Mutating a Minibinder Against Mediator Subunit 31

The target was Mediator of RNA polymerase II transcription subunit 31.

Target sequence: MDTSDDAGNRLRFQLELEFVQCLANPNYLNFLAQRGYFKDKAFVNYLKYLLYWKEPDYAKYLKYPQCLHMLELLQYEHFRKELVNAQCAKFIDEQQILHWQHYSRKRMRLQQALAEQQQQQPQQNSSNASSAGK

Starting binder sequence: GPLLEFLVEIILLMARGASAEEILEFMREYGEKYKGLSPESRRIFRKFFRPTQERFSDYRRRFQ

Predicted complex (target, then binder):
């Protein structure tokens, strides 16, 4: 029925698979940030689209599951901005080296540290209007 | 380098709705420049053009 579309879908699948796995590499993330790719709205929206790789039917193909943690962090603008700094890439790289055999908990601490760094900005107001029941 | 840009430029084409034919044309144009690339760059380029179906078969067997 859609034989040409099947070939195109397989090409797209393969390219997305390779790209998502590259996101596990902090030097590649730093490269993307320094070259301004995270300033491209279509690119950032596509990163959100790539979150479907978290679904079990797709995640089973990933050689480097830590790429999903990086993809989740990339959804936060403050993380994308921090990646311009090579020290952020070194921090992520050091966590990977220390825990290659036990990787998941180190990813969580990195995510928490970056979130705490973002919370030090005084621009946030406590707009808790939703806490008042309607 | 040029190969790092190659992959992300394909992703940008896909993010902007490029057809499979447009993606393949971009890859062919880059392939024409392929012969001038370093051996390391050529190895990376060949990885992205390996048959997708063969890789899925190996991957599925590993997780069954």
């Amino acid at each position: 029925m859609d034989t040409s579309d099947d070939a195109g879908n397989r090409l797209r699948f393969q390219l997305e698979l390779e790209f998502v796995q590259c996101l596990a590499n902090p030097n590649y993330l730093n490269f993307l940030a320094q070259r301004g790719y995270f300033k491209d709205k279509a690119f950032v929206n596509y990163l959100k689209y790539l979150l479907y790789w978290k679904e079990p039917d797709y995640a089973k193909y990933l050689k480097y599951p830590q790429c999903l943690h990086m993809l989740e962090l990339l959804q936060y603008e403050h993380f994308r901005k921090e990646l311009v700094n090579a020290q952020c890439a070194k921090f992520i790289d050091e966590q990977q080296i220390l825990h290659w055999q036990h990787y998941s908990r180190k990813r969580m601490r990195l995510q928490q540290a970056l979130a705490e760094q973002q919370q030090q900005q005084p621009q946030q107001n406590s707009s808790n209007a939703s806490s008042a029941g309607k | 380098g040029p190969l790092l840009e190659f992959l992300v430029e394909i992703i940008l084409l896909m993010a902007r709705g490029a057809s499979a034919e447009e993606i393949l044309e971009f890859m062919r144009e880059y392939g024409e420049k392929y012969k001038g690339l370093s051996p390391e760059s050529r190895r990376i380029f060949r990885k992205f053009f390996r048959p997708t179906q063969e890789r899925f078969s190996d991957y599925r067997r590993r997780f069954q």

No experiments stand behind these structures and binding outcomes; all are predictions.

The first step changed the binder's methionine 14 to phenylalanine and arginine 16 to alanine, and predicted binding was diminished. In helix 1, Met14 had rested against the target's Arg12, Leu15, Glu16 and Tyr46, while Arg16 had formed a salt bridge with target Asp40. The mutant could not be placed reliably, so neither the rigid ring nor the missing charge could be singled out. The starting design remained the parent, the best design so far.

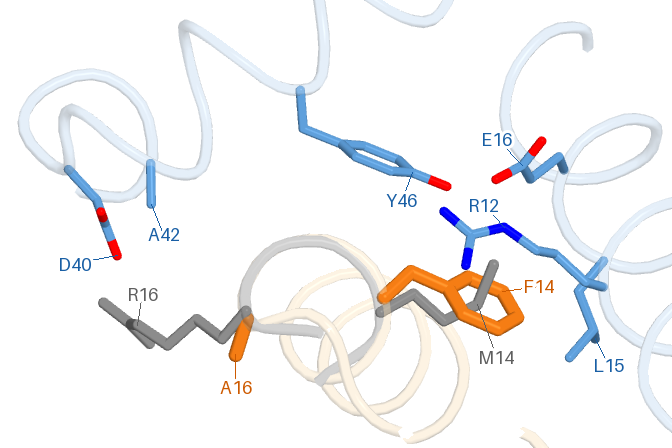
Methionine 14 to phenylalanine and arginine 16 to alanine (old side chains gray, new orange), with target residues including Arg12, Asp40 and Tyr46 in blue. Each close-up shows one of several predicted models, with close polar atoms joined by dashes; a bond that most other predictions lack is treated as absent in the text.

Under leucine 12 to lysine and alanine 15 to valine, the modelled interface became weaker. Leu12 had lain against the target's Tyr37 and Phe43, and Ala15 against its Ala42 and Tyr46. No dependable structure emerged, but a charge beside aromatic rings, or a branched side chain in a tight space, could have been responsible.

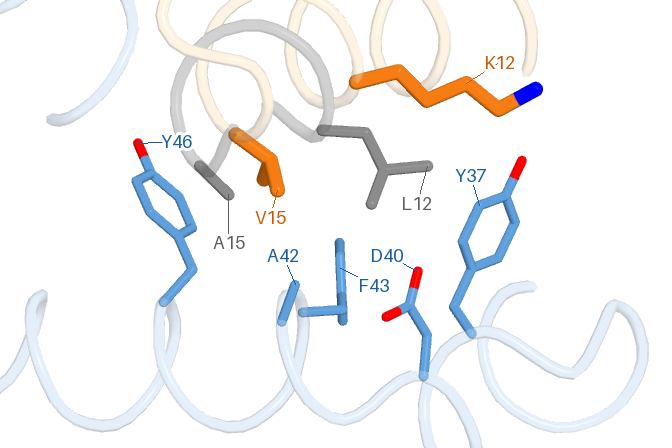
Leucine 12 to lysine and alanine 15 to valine, near target Tyr37, Ala42, Phe43 and Tyr46.

With leucine 12 to proline, alanine 18 to tyrosine and phenylalanine 63 to glycine, binding was expected to be compromised. In the parent, Leu12 met two target rings, Ala18 made a backbone hydrogen bond to target Arg12, and Phe63 only grazed target Lys60. The mutant's position was uncertain. Proline lacks the amide hydrogen that a helix needs and may have distorted helix 1.

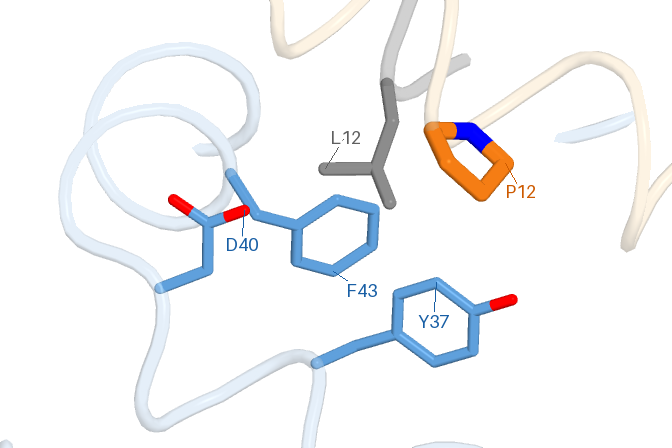
Leucine 12 to proline, near target Tyr37, Asp40 and Phe43.

For valine 8 to alanine, glutamate 9 to glutamine and glutamine 53 to leucine, the computed interface was likely better than the parent's. Val8 had touched the target's Leu32, Tyr37 and Phe43; Ala8 kept Tyr37 and made a backbone hydrogen bond to target Tyr28. Gln9 retained glutamate's hydrogen bond to Tyr37 and also lay against that residue, while position 53 had no lasting contact in either form. The binder's Glu5 gained a hydrogen bond to Tyr37, although some packing was lost elsewhere. Helix 1 may have settled more favorably around this tyrosine. All three mutations were carried forward.

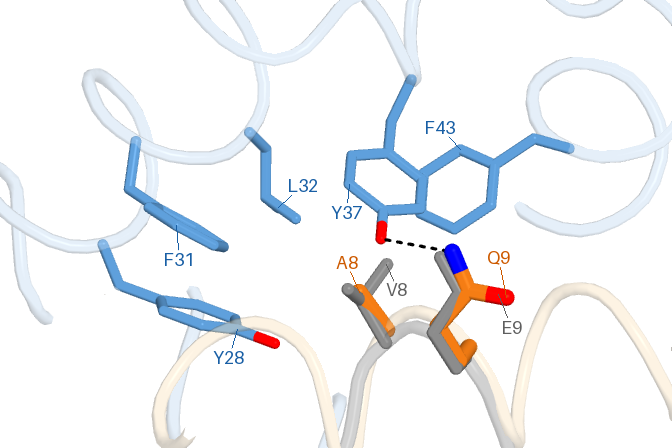
Valine 8 to alanine and glutamate 9 to glutamine, near target Tyr28, Leu32, Tyr37 and Phe43.

The next mutant carried glutamine 9 to arginine, serine 19 to proline and tyrosine 59 to phenylalanine; predicted binding fell. Arg9 lost the hydrogen bond to target Tyr37, and position 19 still only brushed target Arg12. Tyr59 had hydrogen-bonded to the target backbone at Ala7 and Leu11, whereas Phe59, lacking the hydroxyl, lay against target Phe13 and Gln14. The lost hydrogen bonds offered a possible explanation, and the parent was kept.

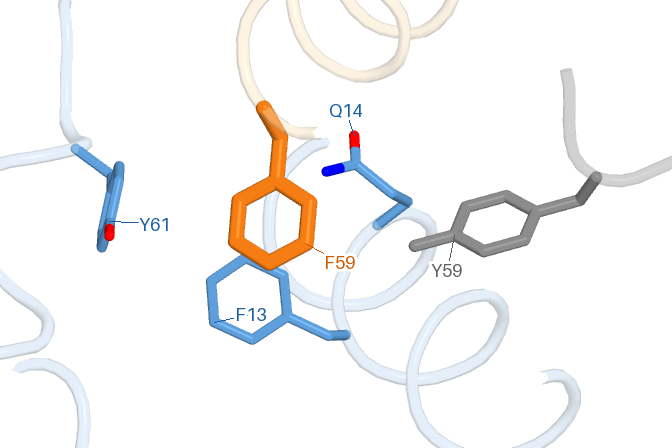
Tyrosine 59 to phenylalanine, with the old binder overlaid on the new pose, near target Phe13, Gln14 and Tyr61.

Under alanine 8 to isoleucine and leucine 12 to phenylalanine, the interface was predicted to weaken. Ile8 reached the target's Phe19, Leu32, Tyr37 and Phe43, and Phe12 exchanged target Phe43 for Tyr37 and Asp40. However, the binder's Glu5 and Gln9 both lost their hydrogen bonds to Tyr37. The added bulk seemed to displace useful polar contacts, and neither mutation was retained.

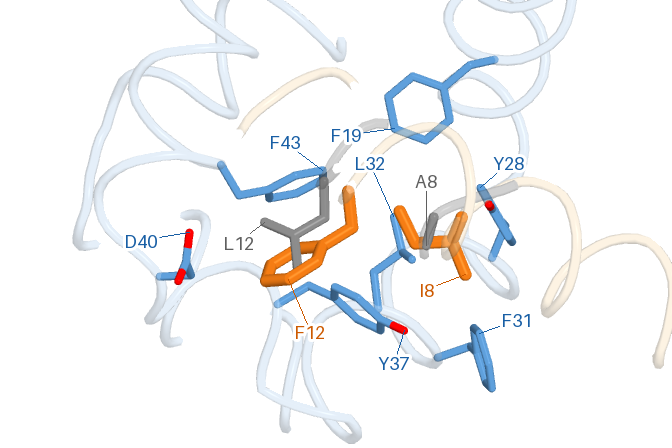
Alanine 8 to isoleucine and leucine 12 to phenylalanine, near target Phe19, Leu32, Tyr37 and Phe43.

With leucine 3 to tyrosine and arginine 62 to tyrosine, binding was expected to improve. Neither tyrosine held a steady contact. Arg62, in helix 4, had sat near the target's Arg10, so relief of charge repulsion was a plausible cause, though it was not tested alone. The binder's Thr52 also regained contact with target Gln14. This mutant became the parent.

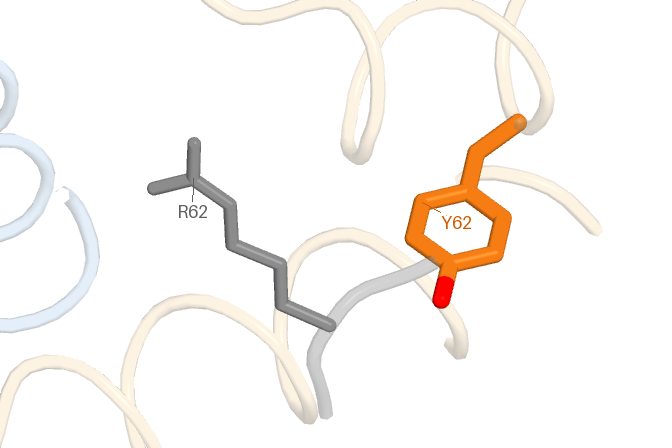
Arginine 62 to tyrosine, with the old binder overlaid on the new pose and no target residue near enough to draw.

For isoleucine 10 to glutamate and methionine 14 to lysine, the computed interface was likely far worse than the parent's. Both original residues had covered the target's Leu15, and Met14 also reached its Tyr46. No trustworthy complex was obtained, but burying charges against this nonpolar surface was probably costly. The pair was discarded.

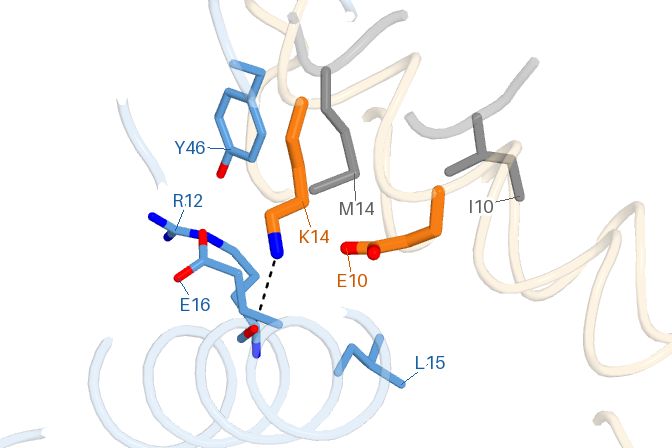
Isoleucine 10 to glutamate and methionine 14 to lysine, near target Arg12, Leu15, Glu16 and Tyr46.

Another step combined glutamate 5 to isoleucine with alanine 8 to leucine; predicted binding was roughly preserved. Ile5 gave up glutamate's salt bridge to target Arg35, along with its contacts to target Phe31 and Tyr37. Leu8 extended beyond Tyr37 to the target's Leu32 and Phe43. New nonpolar packing may have offset the polar losses, and the parent stayed unchanged.

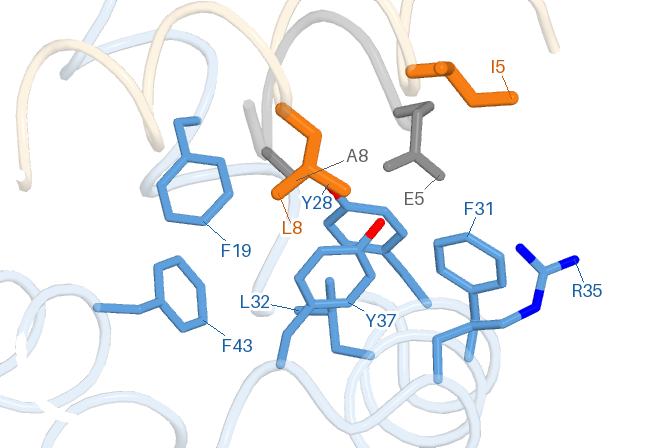
Glutamate 5 to isoleucine and alanine 8 to leucine, near target Phe31, Leu32, Arg35 and Tyr37.

Under leucine 12 to threonine and alanine 18 to serine, the modelled interface became neither clearly stronger nor weaker. Thr12 only skimmed target Phe43, on which leucine had rested, suggesting that this contact was dispensable. Ser18 kept the loop's hydrogen bond to target Arg12, as might be expected of a bond made by the backbone. Neither mutation was adopted.

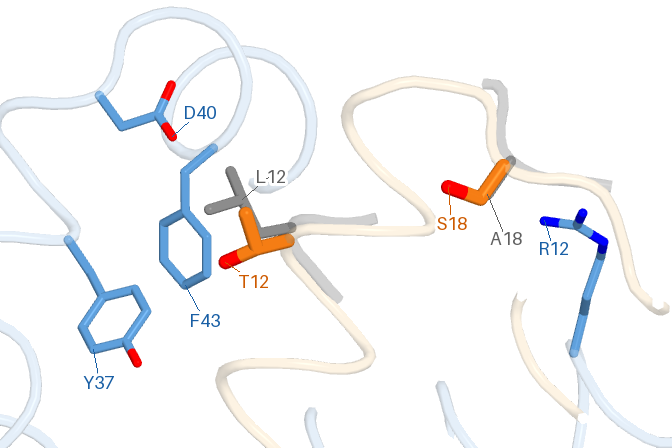
Leucine 12 to threonine and alanine 18 to serine, near target Arg12, Tyr37, Asp40 and Phe43.

With glutamate 5 to leucine and proline 51 to lysine, binding was predicted to suffer. Leu5 lost the salt bridge to target Arg35 and the hydrogen bond to target Tyr37, this time with no larger residue at position 8 to compensate. Lys51, in helix 3, hardly reached target Glu18 and formed no replacement salt bridge. The parent was retained.

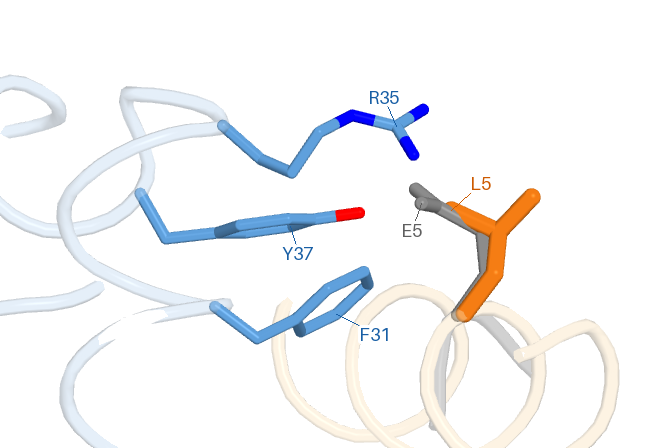
Glutamate 5 to leucine, near target Phe31, Arg35 and Tyr37.

For threonine 52 to valine and tyrosine 59 to leucine, the computed interface was likely far better than the parent's. Val52 lay against target Gln14 as threonine had, with a methyl in place of the hydroxyl. Leu59 let go of target Leu11. In the binder's helix 2, Met27 gained target Leu15 while Ile23 lost target Leu11. Valine may have been easier to bury, but these modest changes did not explain so large a gain. Both mutations were carried forward.

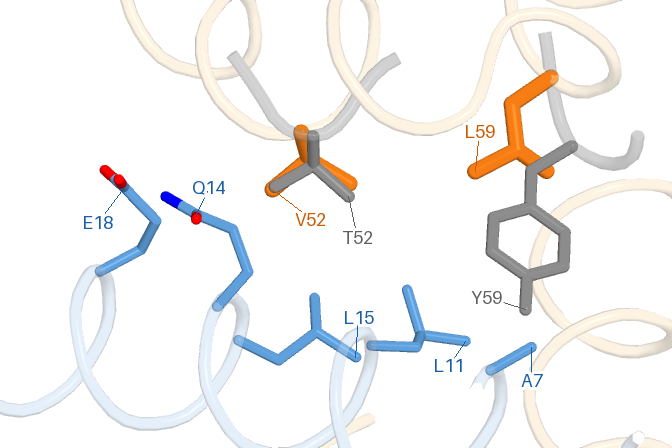
Threonine 52 to valine and tyrosine 59 to leucine, near target Leu11, Gln14 and Leu15.

The following mutant carried leucine 7 to tryptophan and isoleucine 11 to leucine; predicted binding was greatly diminished. Trp7 kept the target's Glu18 and Phe19 and added its Leu15, Cys22 and Tyr28. The binder's Ile11 had spanned target Phe19, Phe43 and Tyr46, but leucine there reached only Phe19. Either its different branching or the bulky tryptophan a turn away may have loosened the hold on this aromatic cluster. Both were dropped.

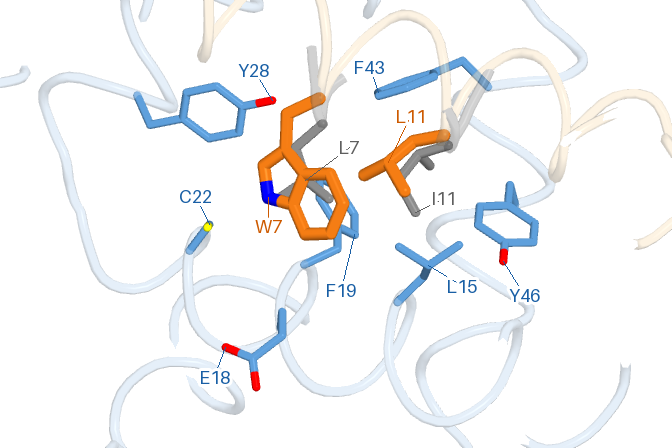
Leucine 7 to tryptophan and isoleucine 11 to leucine, near target Phe19, Cys22, Phe43 and Tyr46.

Under glutamine 9 to glutamate, isoleucine 11 to valine and phenylalanine 56 to tyrosine, the predicted interface became weaker. Glu9 restored a hydrogen bond to target Tyr37, which Gln9 by now scarcely touched. Val11 still met all three target rings, though it may have filled the space less well. Tyr56, in a loop, hydrogen-bonded to the backbone of target Ala7 but lost phenylalanine's contact with target Arg10. Despite the new hydrogen bonds, the parent stood.

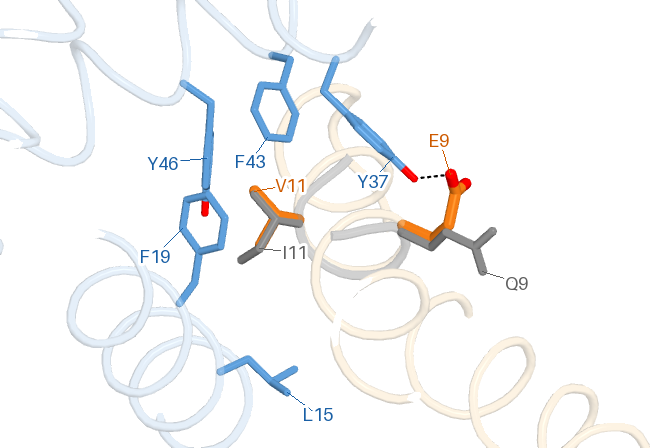
Glutamine 9 to glutamate and isoleucine 11 to valine, near target Phe19, Tyr37, Phe43 and Tyr46.

With leucine 4 to methionine and methionine 14 to tryptophan, binding was expected to be essentially untouched. Met4 reproduced leucine's contacts with the target's Tyr28 and Phe31. Trp14 kept target Arg12, Leu15 and Tyr46, losing Glu16. Both sites appeared to tolerate other nonpolar shapes, but the mutations were not kept.

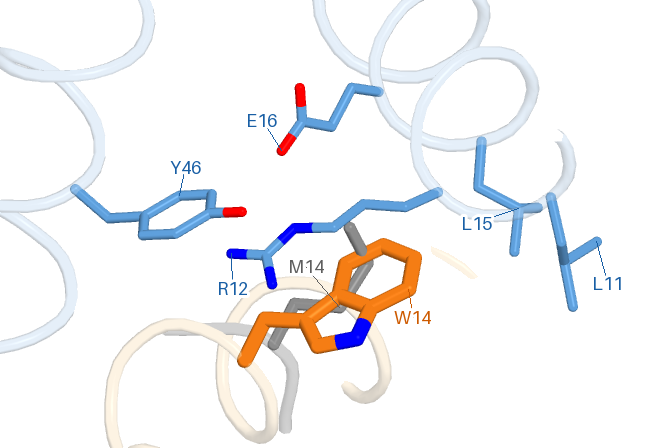
Methionine 14 to tryptophan, near target Arg12, Leu15, Glu16 and Tyr46.

For leucine 4 to proline and methionine 14 to leucine, the modelled interface was likely better than the parent's. Pro4 preserved the packing against target Tyr28 and Phe31 and the backbone hydrogen bond to Tyr28. Proline is often accepted in a helix's first turn, where its missing amide hydrogen matters little. Leu14 kept only target Arg12 and Tyr46, but the binder's Ala20, Val52 and Phe56 gained target Gly8, Leu15 and Gln14, respectively, suggesting a better overall fit. This mutant became the parent.

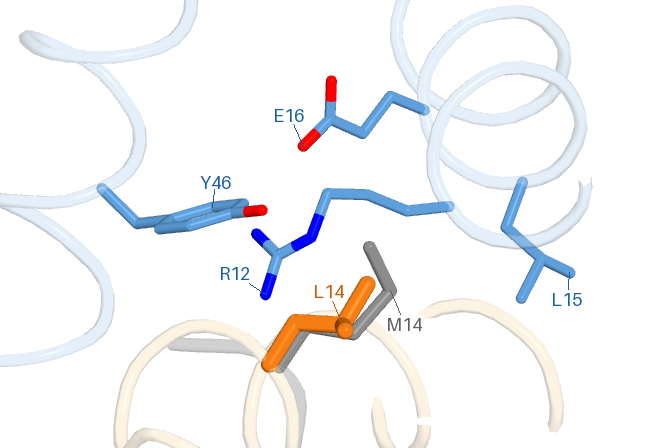
Methionine 14 to leucine, near target Arg12, Leu15, Glu16 and Tyr46.

The next step paired proline 51 to arginine with phenylalanine 56 to leucine; predicted binding fell sharply. Pro51 had come to rest on target Glu18, which Arg51 only brushed despite its opposite charge. Leu56 retained the target's Arg10 and Leu11, but both it and the binder's Val52 lost target Gln14. Uncovering that residue may have contributed, and the mutations were rejected.

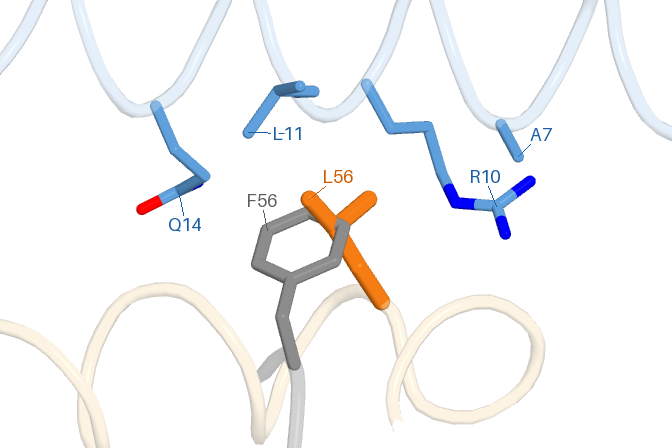
Phenylalanine 56 to leucine, near target Ala7, Arg10, Leu11 and Gln14.

Under proline 4 to tryptophan, glutamate 5 to glutamine and leucine 7 to lysine, the computed interface became much weaker. Trp4 kept proline's contacts and added target Asn27. Gln5, however, left target Phe31 and reduced the salt bridge with target Arg35 to a hydrogen bond, while Lys7 abandoned target Phe19 for Cys22. These losses probably outweighed any benefit of the larger ring, and the parent remained.

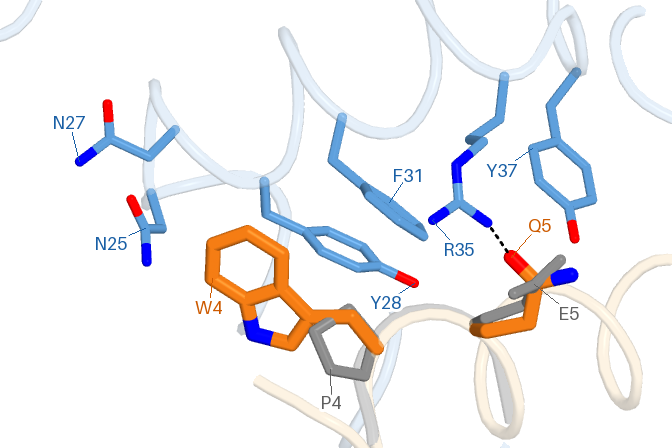
Proline 4 to tryptophan and glutamate 5 to glutamine, near target Asn27, Tyr28, Phe31 and Arg35.

With alanine 8 to glutamine, alanine 20 to glycine and proline 51 to valine, binding was expected to be severely compromised. The original residues had touched the target's Tyr37, Gly8 and Glu18, respectively. The mutant had no reliable placement, so the cause stayed open. Glutamine may have suited the largely nonpolar site poorly, and glycine may have loosened helix 2. None was carried forward.

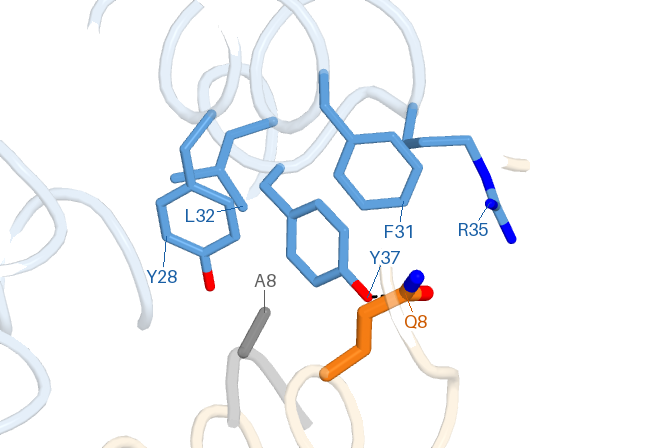
Alanine 8 to glutamine, near target Tyr28, Phe31, Leu32 and Tyr37.

The best design overall therefore carried Tyr3, Pro4, Ala8, Gln9, Leu14, Val52, Leu53, Leu59 and Tyr62. Its interface was modelled with confidence, and it was predicted to bind far better than the starting design.

Final binder sequence: GPYPEFLAQIILLLARGASAEEILEFMREYGEKYKGLSPESRRIFRKFFRPVLERFSDLRRYFQ

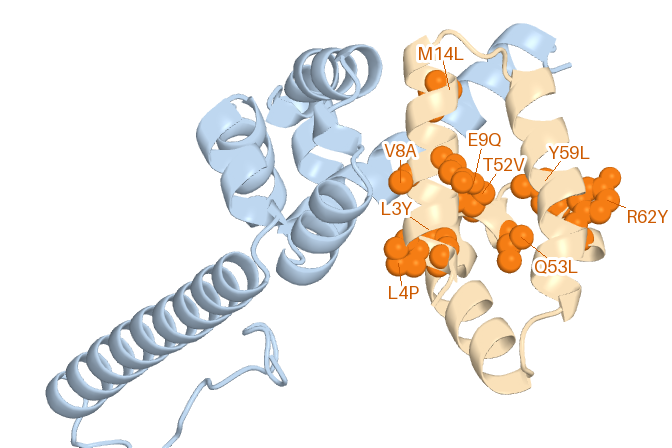
The whole final complex, with the target pale blue, the binder pale orange and side chains that differ from the start as orange spheres.

Because mutations always came in groups, the preferences of single positions remained inferences. The predictions favored a largely nonpolar face on helix 1, with Leu7 on target Phe19, Ile10 on target Leu15, Ile11 among target Phe19, Phe43 and Tyr46, and a small Ala15 beside target Ala42. Positions 4, 8 and 14 accepted several nonpolar residues, with proline, alanine and leucine in the best combination. Glu5 and Arg16 flanked this face and paired with the target's Arg35 and Asp40. A second patch, formed by the binder's Ala20, Leu24, Met27, Pro51, Val52 and aromatic Phe56, laid nonpolar side chains along the target helix from Gly8 to Glu18.

The predictions disfavored designs with charges at binder positions 7, 10, 12, 14 or 51, glutamine at 8, proline in the middle of helix 1, or replacements for Ile11 or Phe56. They also suggested avoiding an uncompensated loss of Glu5 and a positive charge near target Arg10. Larger side chains and extra hydrogen bonds brought no dependable predicted gain when they came at the expense of existing contacts.